The target, a polymerase beta nucleotidyltransferase domain-containing protein from Bacillales, had this sequence: MEENRERILMALKGIITDTLHDTDAKVYLFGSWAREEEKQSSDIDIAVESNSRISSSKWFELHDIIEESTIPYRVDIVNLEHASSALIKNVKKEGILWSGFGND

The starting binder was a 124-residue nanobody (VHH): QVQLQESGGGLVQAGESLRLSCAASGGSLSLYDLGWFRQAPGKEREFVASIDLSSGKTYAMDFVKGRFTISRDNSKNTLYLQMNSLKPEDTAVYYCAAIYVVSKSSGNPRRLYWGQGTQVTVSS

Co-folded model of the target and the binder:
Amino acid sequence: MEENRERILMALKGIITDTLHDTDAKVYLFGSWAREEEKQSSDIDIAVESNSRISSSKWFELHDIIEESTIPYRVDIVNLEHASSALIKNVKKEGILWSGFGND
Amino acid sequence: QVQLQESGGGLVQAGESLRLSCAASGGSLSLYDLGWFRQAPGKEREFVASIDLSSGKTYAMDFVKGRFTISRDNSKNTLYLQMNSLKPEDTAVYYCAAIYVVSKSSGNPRRLYWGQGTQVTVSS
């Protein structure tokens, strides 16, 4: 499970960073997977924060690649632009930054 | 949860036009980024075109640019794909798709929703 966990997260990170590489998006892993508390039924929670708007074609590309991948878990991608203040605070507190374009 | 149903597919000759519709129920399309995909036999599903929720800006892949036009009518809760100058290579099952863009911060919502598909066949 431990090696499988790391393989899954590395694959997902690769997909997301490659797809969003031409945007100013910051990408965080959060939720149970970030806390190492995930269960068999746990979705992988991803948050995206961007100063500029990410196009619908980019969102569709990202979701399609993940859906067609071998990742055996559902991946929940949250756009922080419209997220509640509670969710944003939680992502900033416990989230693991995977990708930040530009100066980190 | 939104449910999507495509219609308007059929058999047409190369060079002709066809308009696909995607009617939504159980939710308002005004809350989603919307798109069309297609899948030909033995091939992977591929993105065709999309329309942004907020800006209304449209995107289309190069292989359909200038021939296909995506649009939405929120009063009819319906997404459209106008397909002109059809080619045999456009033969596929066409799917409408929706991504919910507003997060509620809780639960485990599905973000990507698919229609059932409608067959388009273009004969030479």

Residues are numbered sequentially along each chain, not by an antibody scheme. All complexes described here were modeled, and every binding outcome is a prediction drawn from them rather than a measurement.

The site centered on a target helix carrying S56, S57, W59, F60, H63, D64 and E67. Binder residues F37, F47, A97, I99 and L112 surrounded the target's F60, and binder R45 formed salt bridges with target D64 and E67. CDR2 lay at the S56 end of the helix, while CDR3 reached across to the target strand containing D76.

## Step 1: P109V

Binder P109, in CDR3, only grazed the target's D76. Replacing it with valine was predicted to diminish binding sharply, and the variant had no reliable pose. So slight a contact could hardly explain the loss; more likely, the proline ring held the loop in a shape that fitted the target.

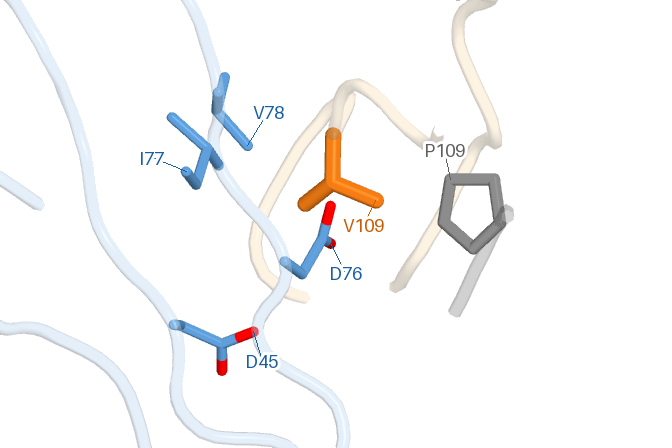
P109V near target D45, D76, I77 and V78, with the old side chain in gray, the new one in orange and target residues in blue. These views use one predicted model apiece and draw its polar contacts as dashes; the discussion ignores those that don't recur across predictions.

## Step 2: I99Y

Binder I99, also in CDR3, rested against target W59, F60 and H63. The tyrosine variant ranked far lower and could not be placed with confidence. A long aromatic side chain probably had no room where the compact isoleucine had fitted among three rings.

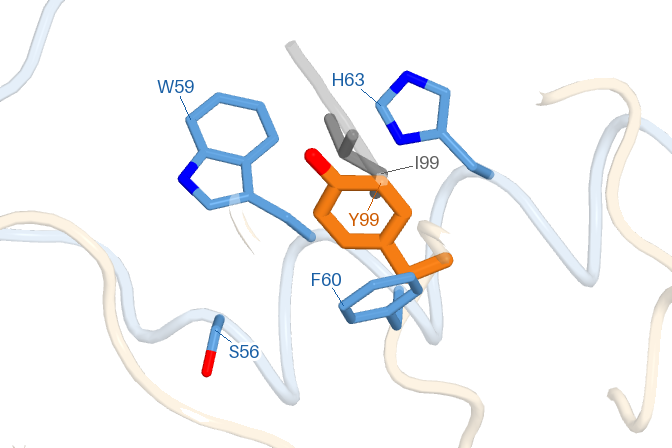
I99Y beside target W59, F60 and H63.

## Step 3: L29N

Binder L29, in CDR1, had no consistent contact with the target. With asparagine there, predicted affinity rose, and this design became the current lead.

N29 made no lasting contact either, but others shifted. Binder D33, P109 and R110 gained packing on target F60, D76 and W59, respectively. R110 also lost its unfavorable proximity to target R74, while binder I99 lost touch with H63. The benefit was presumably indirect, through the way the loops settled.

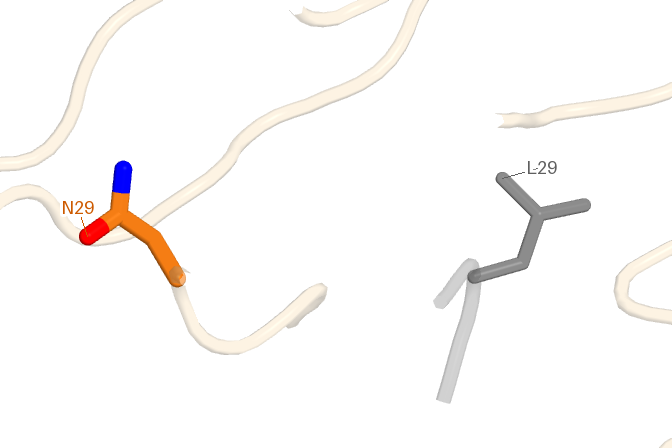
L29N, with no target residue close enough to be drawn.

## Step 4: D33Q

In the current lead, binder D33 of CDR1 lay against target S56 and F60. Glutamine in its place was predicted to bind more weakly. Q33 kept both contacts and reached target W59, and binder Y59 added packing on target S56, so the contacts did not explain the decline. Perhaps a flexible polar amide was costly to bury against aromatic rings.

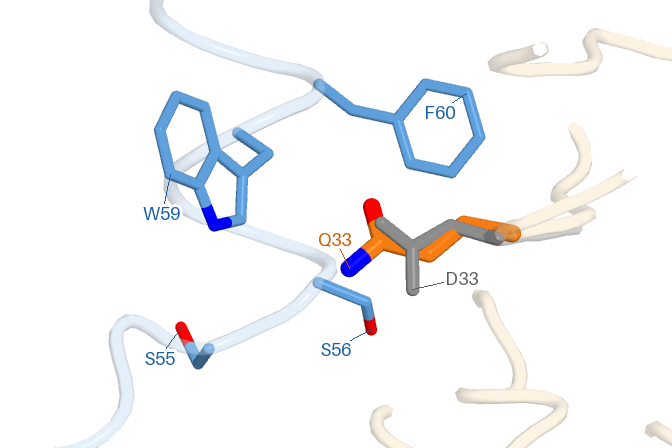
D33Q beside target S56, W59 and F60.

## Step 5: D52F+Y59L

Both positions were in the binder's CDR2: D52 hydrogen-bonded to the side chain and backbone of target S56, and Y59 leaned on target S55 and S57. Predicted affinity fell steeply, with no dependable pose. Greasy side chains may have suited this serine-rich patch poorly, though the two effects could not be separated.

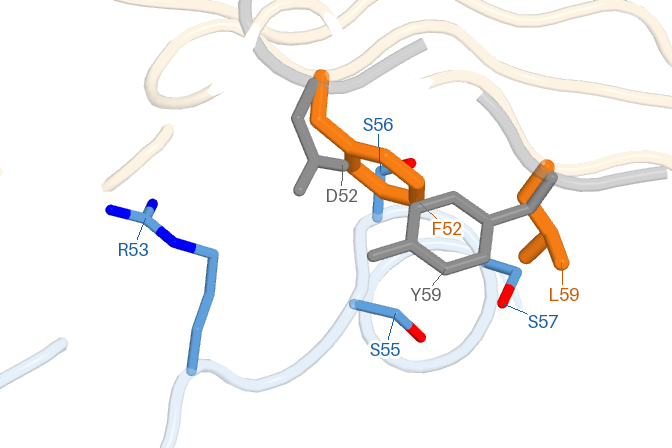
D52F+Y59L near target R53, S55, S56 and S57.

## Step 6: Y59N+P109F

Binder Y59 covered target S55 and S57, and binder P109 now packed against the target strand at D76 and V78. The double change ranked far below the current lead and gave no trustworthy pose. Losing the proline could have been enough, judging from step 1, but the shorter side chain at 59 may have contributed.

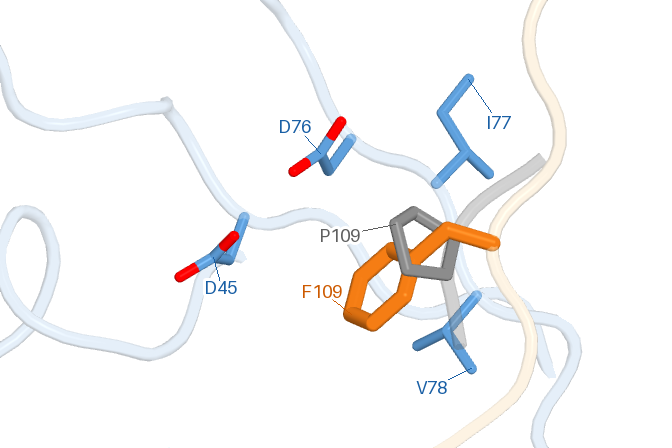
P109F near target D45, D76, I77 and V78.

## Step 7: R111Y

Binder R111, in CDR3, formed a salt bridge with target D76 while lying against the like-charged target R74. Tyrosine was predicted to diminish binding greatly, and the complex had no well-defined arrangement. The ion pair, which a neutral ring could not replace, apparently outweighed any repulsion from R74.

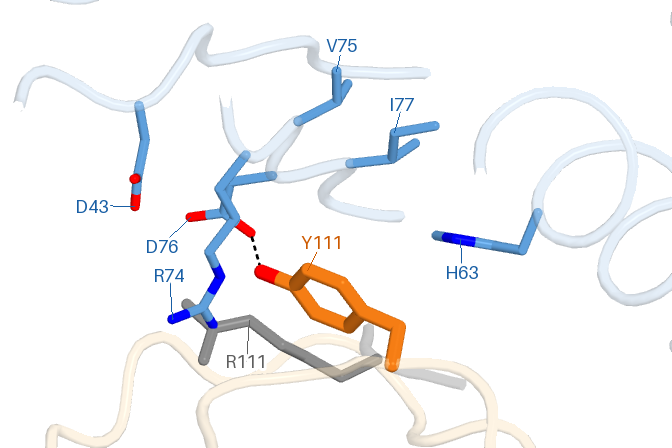
R111Y near target D43, R74 and D76.

## Step 8: P109I

Isoleucine replaced binder P109, which sat on target D76 and V78. The variant was predicted to bind much more weakly. I109 still touched D76 but no longer V78. As with valine, a hydrophobic side chain was not enough, suggesting that proline's shape and backbone restraint were what counted.

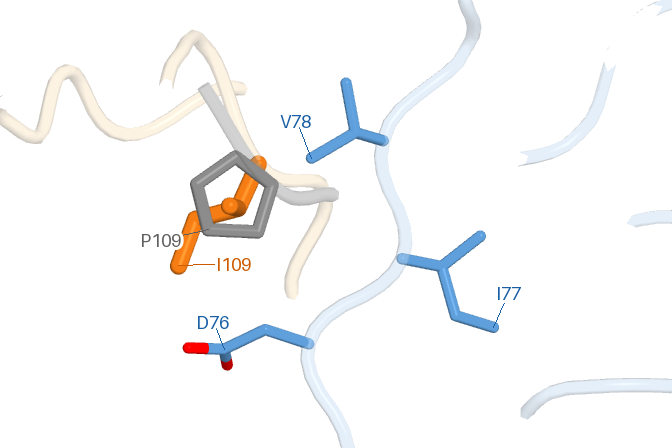
P109I beside target D76, I77 and V78.

## Step 9: S50A+S54N

In CDR2, binder S50 hydrogen-bonded to target S56 and the S57 backbone and packed on F60, while binder S54 hydrogen-bonded to target R53. The pair ranked lower than the current lead.

A50 kept only the F60 contact, and N54 had no stable partner. Binder D33 gained a hydrogen bond to target S56, and binder Y59 packed on that serine too. These gains probably failed to repay the bonds lost with the two hydroxyls.

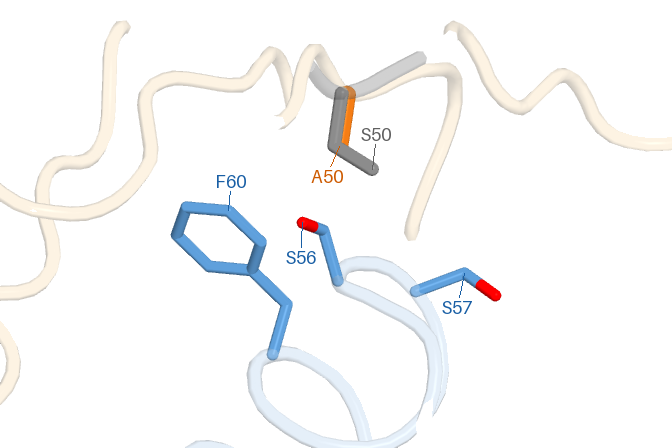
S50A beside target S56, S57 and F60.

## Step 10: G35P+D52L

Binder G35, in CDR1, just brushed target F60, and binder D52 hydrogen-bonded to target S56. Predicted affinity dropped heavily, leaving no convincing pose. Proline could have distorted the backbone beside F60, or leucine could have been a poor match for the polar end of the helix.

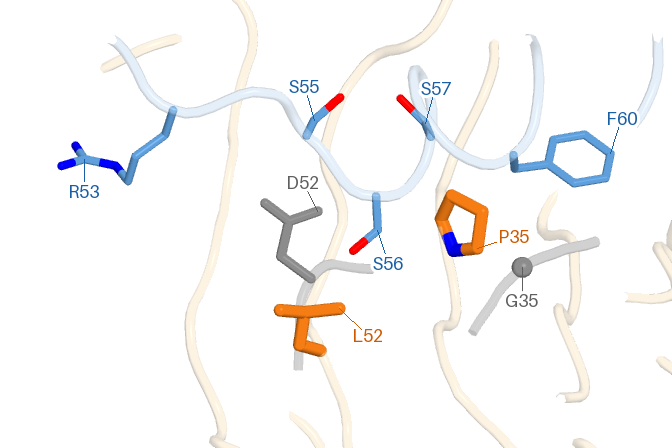
G35P+D52L near target R53, S56, S57 and F60.

## Step 11: R110Q

Binder R110, in CDR3, packed on target W59 and N79 and made a backbone-to-backbone hydrogen bond with I77. Glutamine was predicted to boost binding, and it joined N29 in the current lead.

Q110 gave up N79 but kept the W59 packing and the backbone bond, and added a hydrogen bond to target H63. The shorter, neutral side chain seemed better matched to that histidine, letting one residue grip both helix and strand.

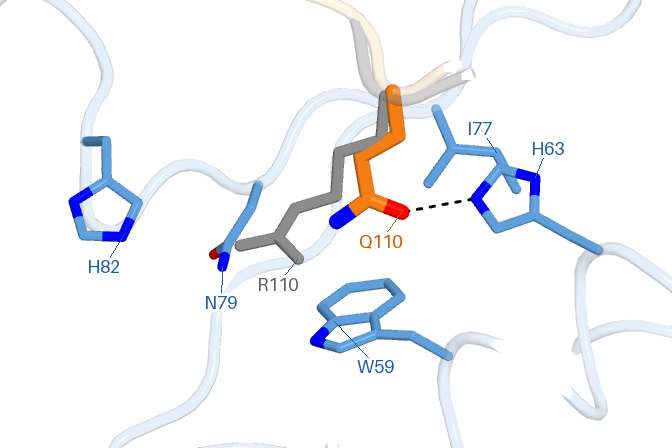
R110Q among target W59, H63, I77 and N79.

## Step 12: L34M

Binder L34, in CDR1, had only a glancing contact with target F60. Methionine left predicted affinity essentially unchanged and was not kept. Its contact was equally faint, as would be expected if this side chain mainly served the nanobody's own core.

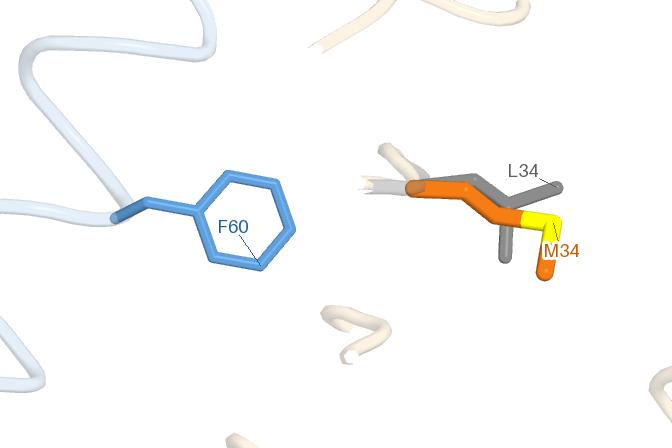
L34M near target F60.

## Step 13: S54A+N108Y

Binder S54 hydrogen-bonded to target R53, and binder N108, in CDR3, skimmed target I77 and V78. The variant ranked about level with the current lead, which stayed in place.

A54 lost the bond, Y108 remained peripheral, and binder Y32 gained a hydrogen bond to target N79. Either both positions were tolerant or their effects canceled. If the former, S50A was the likelier cause of the decline in step 9.

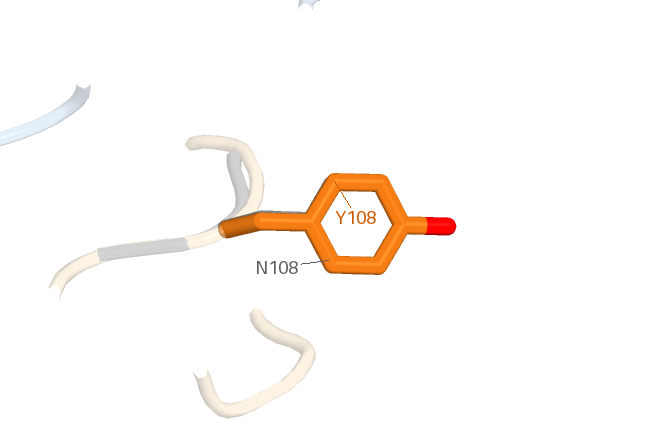
N108Y, with no target residue close enough to be drawn.

## Step 14: D33S

Serine replaced binder D33, which touched target S56 and F60. Predicted binding held about steady, and the change was not adopted. S33 touched only F60; binder Y32 also lost its packing on target H82, and binder D52 its hydrogen bonds to target S56. Those contacts may have been worth little, or removing a charge beside F60 may have offset their loss.

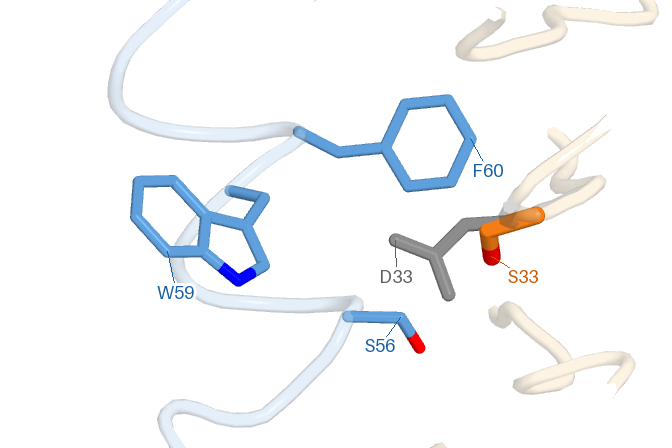
D33S beside target S56, W59 and F60.

## Step 15: D33F+N108L

Binder D33 lay against target S56 and F60, and binder N108 was at the fringe of target I77 and V78. Together the changes were predicted to bind more tightly, and both entered the current lead.

F33 packed on target S56, W59 and F60, while L108 only lightly touched I77, V78 and H82. Binder D52 traded its S56 contacts for a salt bridge with target R53, and binder Y59 and S106 gained packing on target S56 and F30, respectively. Phenylalanine reached the same residues as glutamine had in step 4, but a ring plausibly suited the aromatic surface better. Neither change was tested alone, so the credit belonged to the pair.

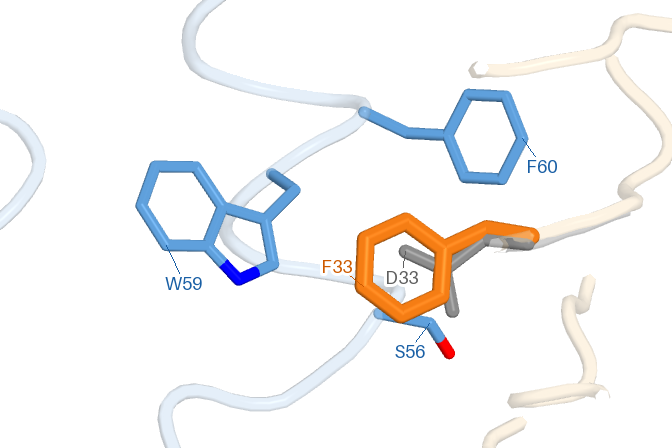
D33F beside target S56, W59 and F60.

## Step 16: Y59K

Binder Y59 now spanned target S55, S56 and S57. Lysine made no appreciable difference to predicted affinity, so the tyrosine stayed. K59 touched only S57, which suggested that broad aromatic coverage of these serines was not essential.

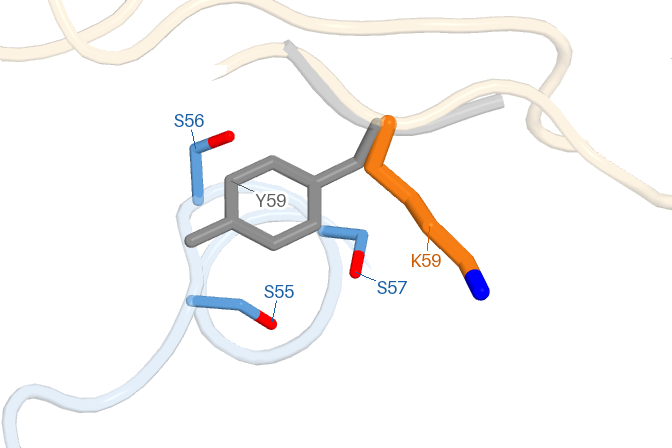
Y59K beside target S55, S56 and S57.

## Step 17: A98T

Binder A98, at the base of CDR3, made marginal contact with target F60. The threonine variant ranked about the same and was set aside. T98 was just as marginal, so its extra atoms apparently offered the target nothing.

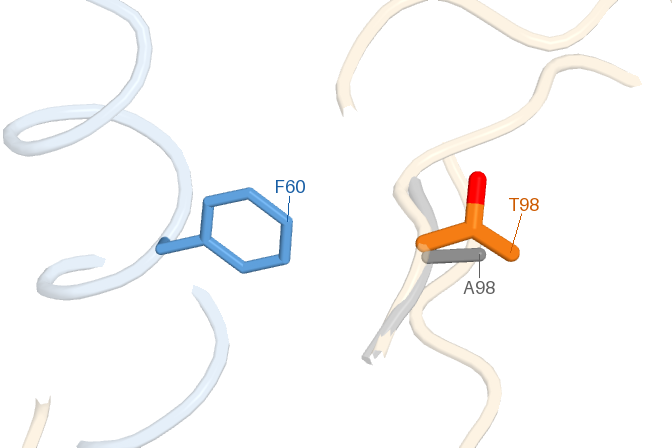
A98T near target F60.

## Step 18: D52E+Y59E

Binder D52 was paired with target R53, and binder Y59 lay across target S55, S56 and S57. With two glutamates, predicted affinity fell.

E52 kept the salt bridge, and E59 packed on S55 and hydrogen-bonded to the side chain and backbone of S57. However, binder S50 lost its bond to that same backbone, and binder S54 its bond to target R53. The glutamates may have displaced existing partners while bringing extra negative charge to an already acidic target.

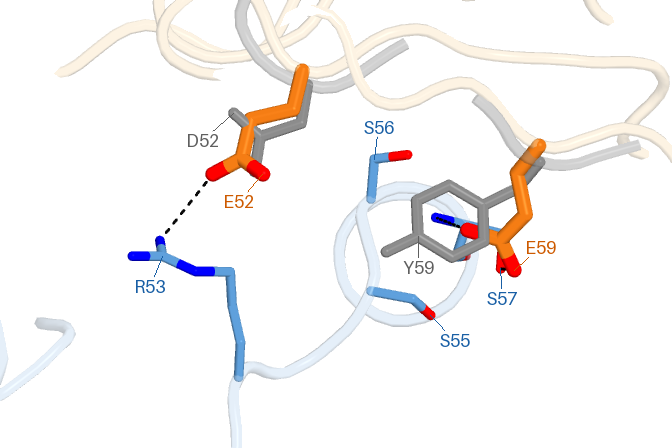
D52E+Y59E beside target R53, S55, S56 and S57.

## Step 19: Q110R

Binder Q110 packed on target W59 and H63, hydrogen-bonded to H63 and paired its backbone with I77. Restoring arginine was predicted to diminish binding, so glutamine remained.

R110 retained the W59 and I77 contacts but lost H63. Binder W114 gained packing on target D64, and binder Y32 left target H82. This mirrored step 11 and strengthened the inference that the H63 hydrogen bond mattered.

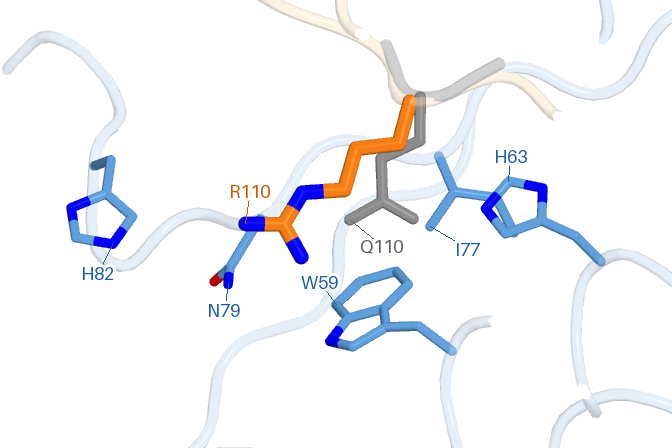
Q110R among target W59, H63, I77 and N79.

## The final design and what the target wants

The best design, from step 15, carried L29N+D33F+N108L+R110Q. It ranked far above the start, with a confidently modeled interface.

Its sequence was: QVQLQESGGGLVQAGESLRLSCAASGGSNSLYFLGWFRQAPGKEREFVASIDLSSGKTYAMDFVKGRFTISRDNSKNTLYLQMNSLKPEDTAVYYCAAIYVVSKSSGLPQRLYWGQGTQVTVSS

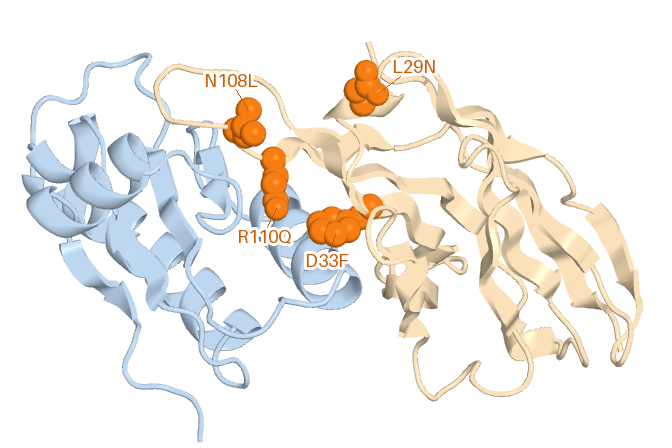
The final complex, with the target in pale blue, the binder in pale orange and side chains that differ from the start as orange spheres.

The predictions favored a close-fitting hydrophobic cover over target W59 and F60, supplied by binder F33, F37, F47, A97, I99 and L112. Isoleucine at 99 was much preferred to tyrosine. At 33, phenylalanine did well alongside L108, serine was neutral and glutamine was unfavorable.

Along the target strand, they favored a precise CDR3 run: proline at 109 against D76 and V78, glutamine at 110 linking H63 with the I77 backbone, and arginine at 111 paired with D76. Binder R45 and K104 also met target acidic residues, although neither was varied. Away from the interface, asparagine was preferred to leucine at 29.

In CDR2, the predictions supported small polar residues, probably serine at 50 for target S56 and S57, and aspartate at 52 for target R53. Binder positions 34, 59 and 98 each tolerated a change without gaining from it. The changes to avoid were replacing P109 or R111, adding bulk at 99 and returning to arginine at 110. Hydrophobic residues at 52, proline at 35 and glutamates at 52 and 59 also looked unfavorable, though each was seen only as part of a pair.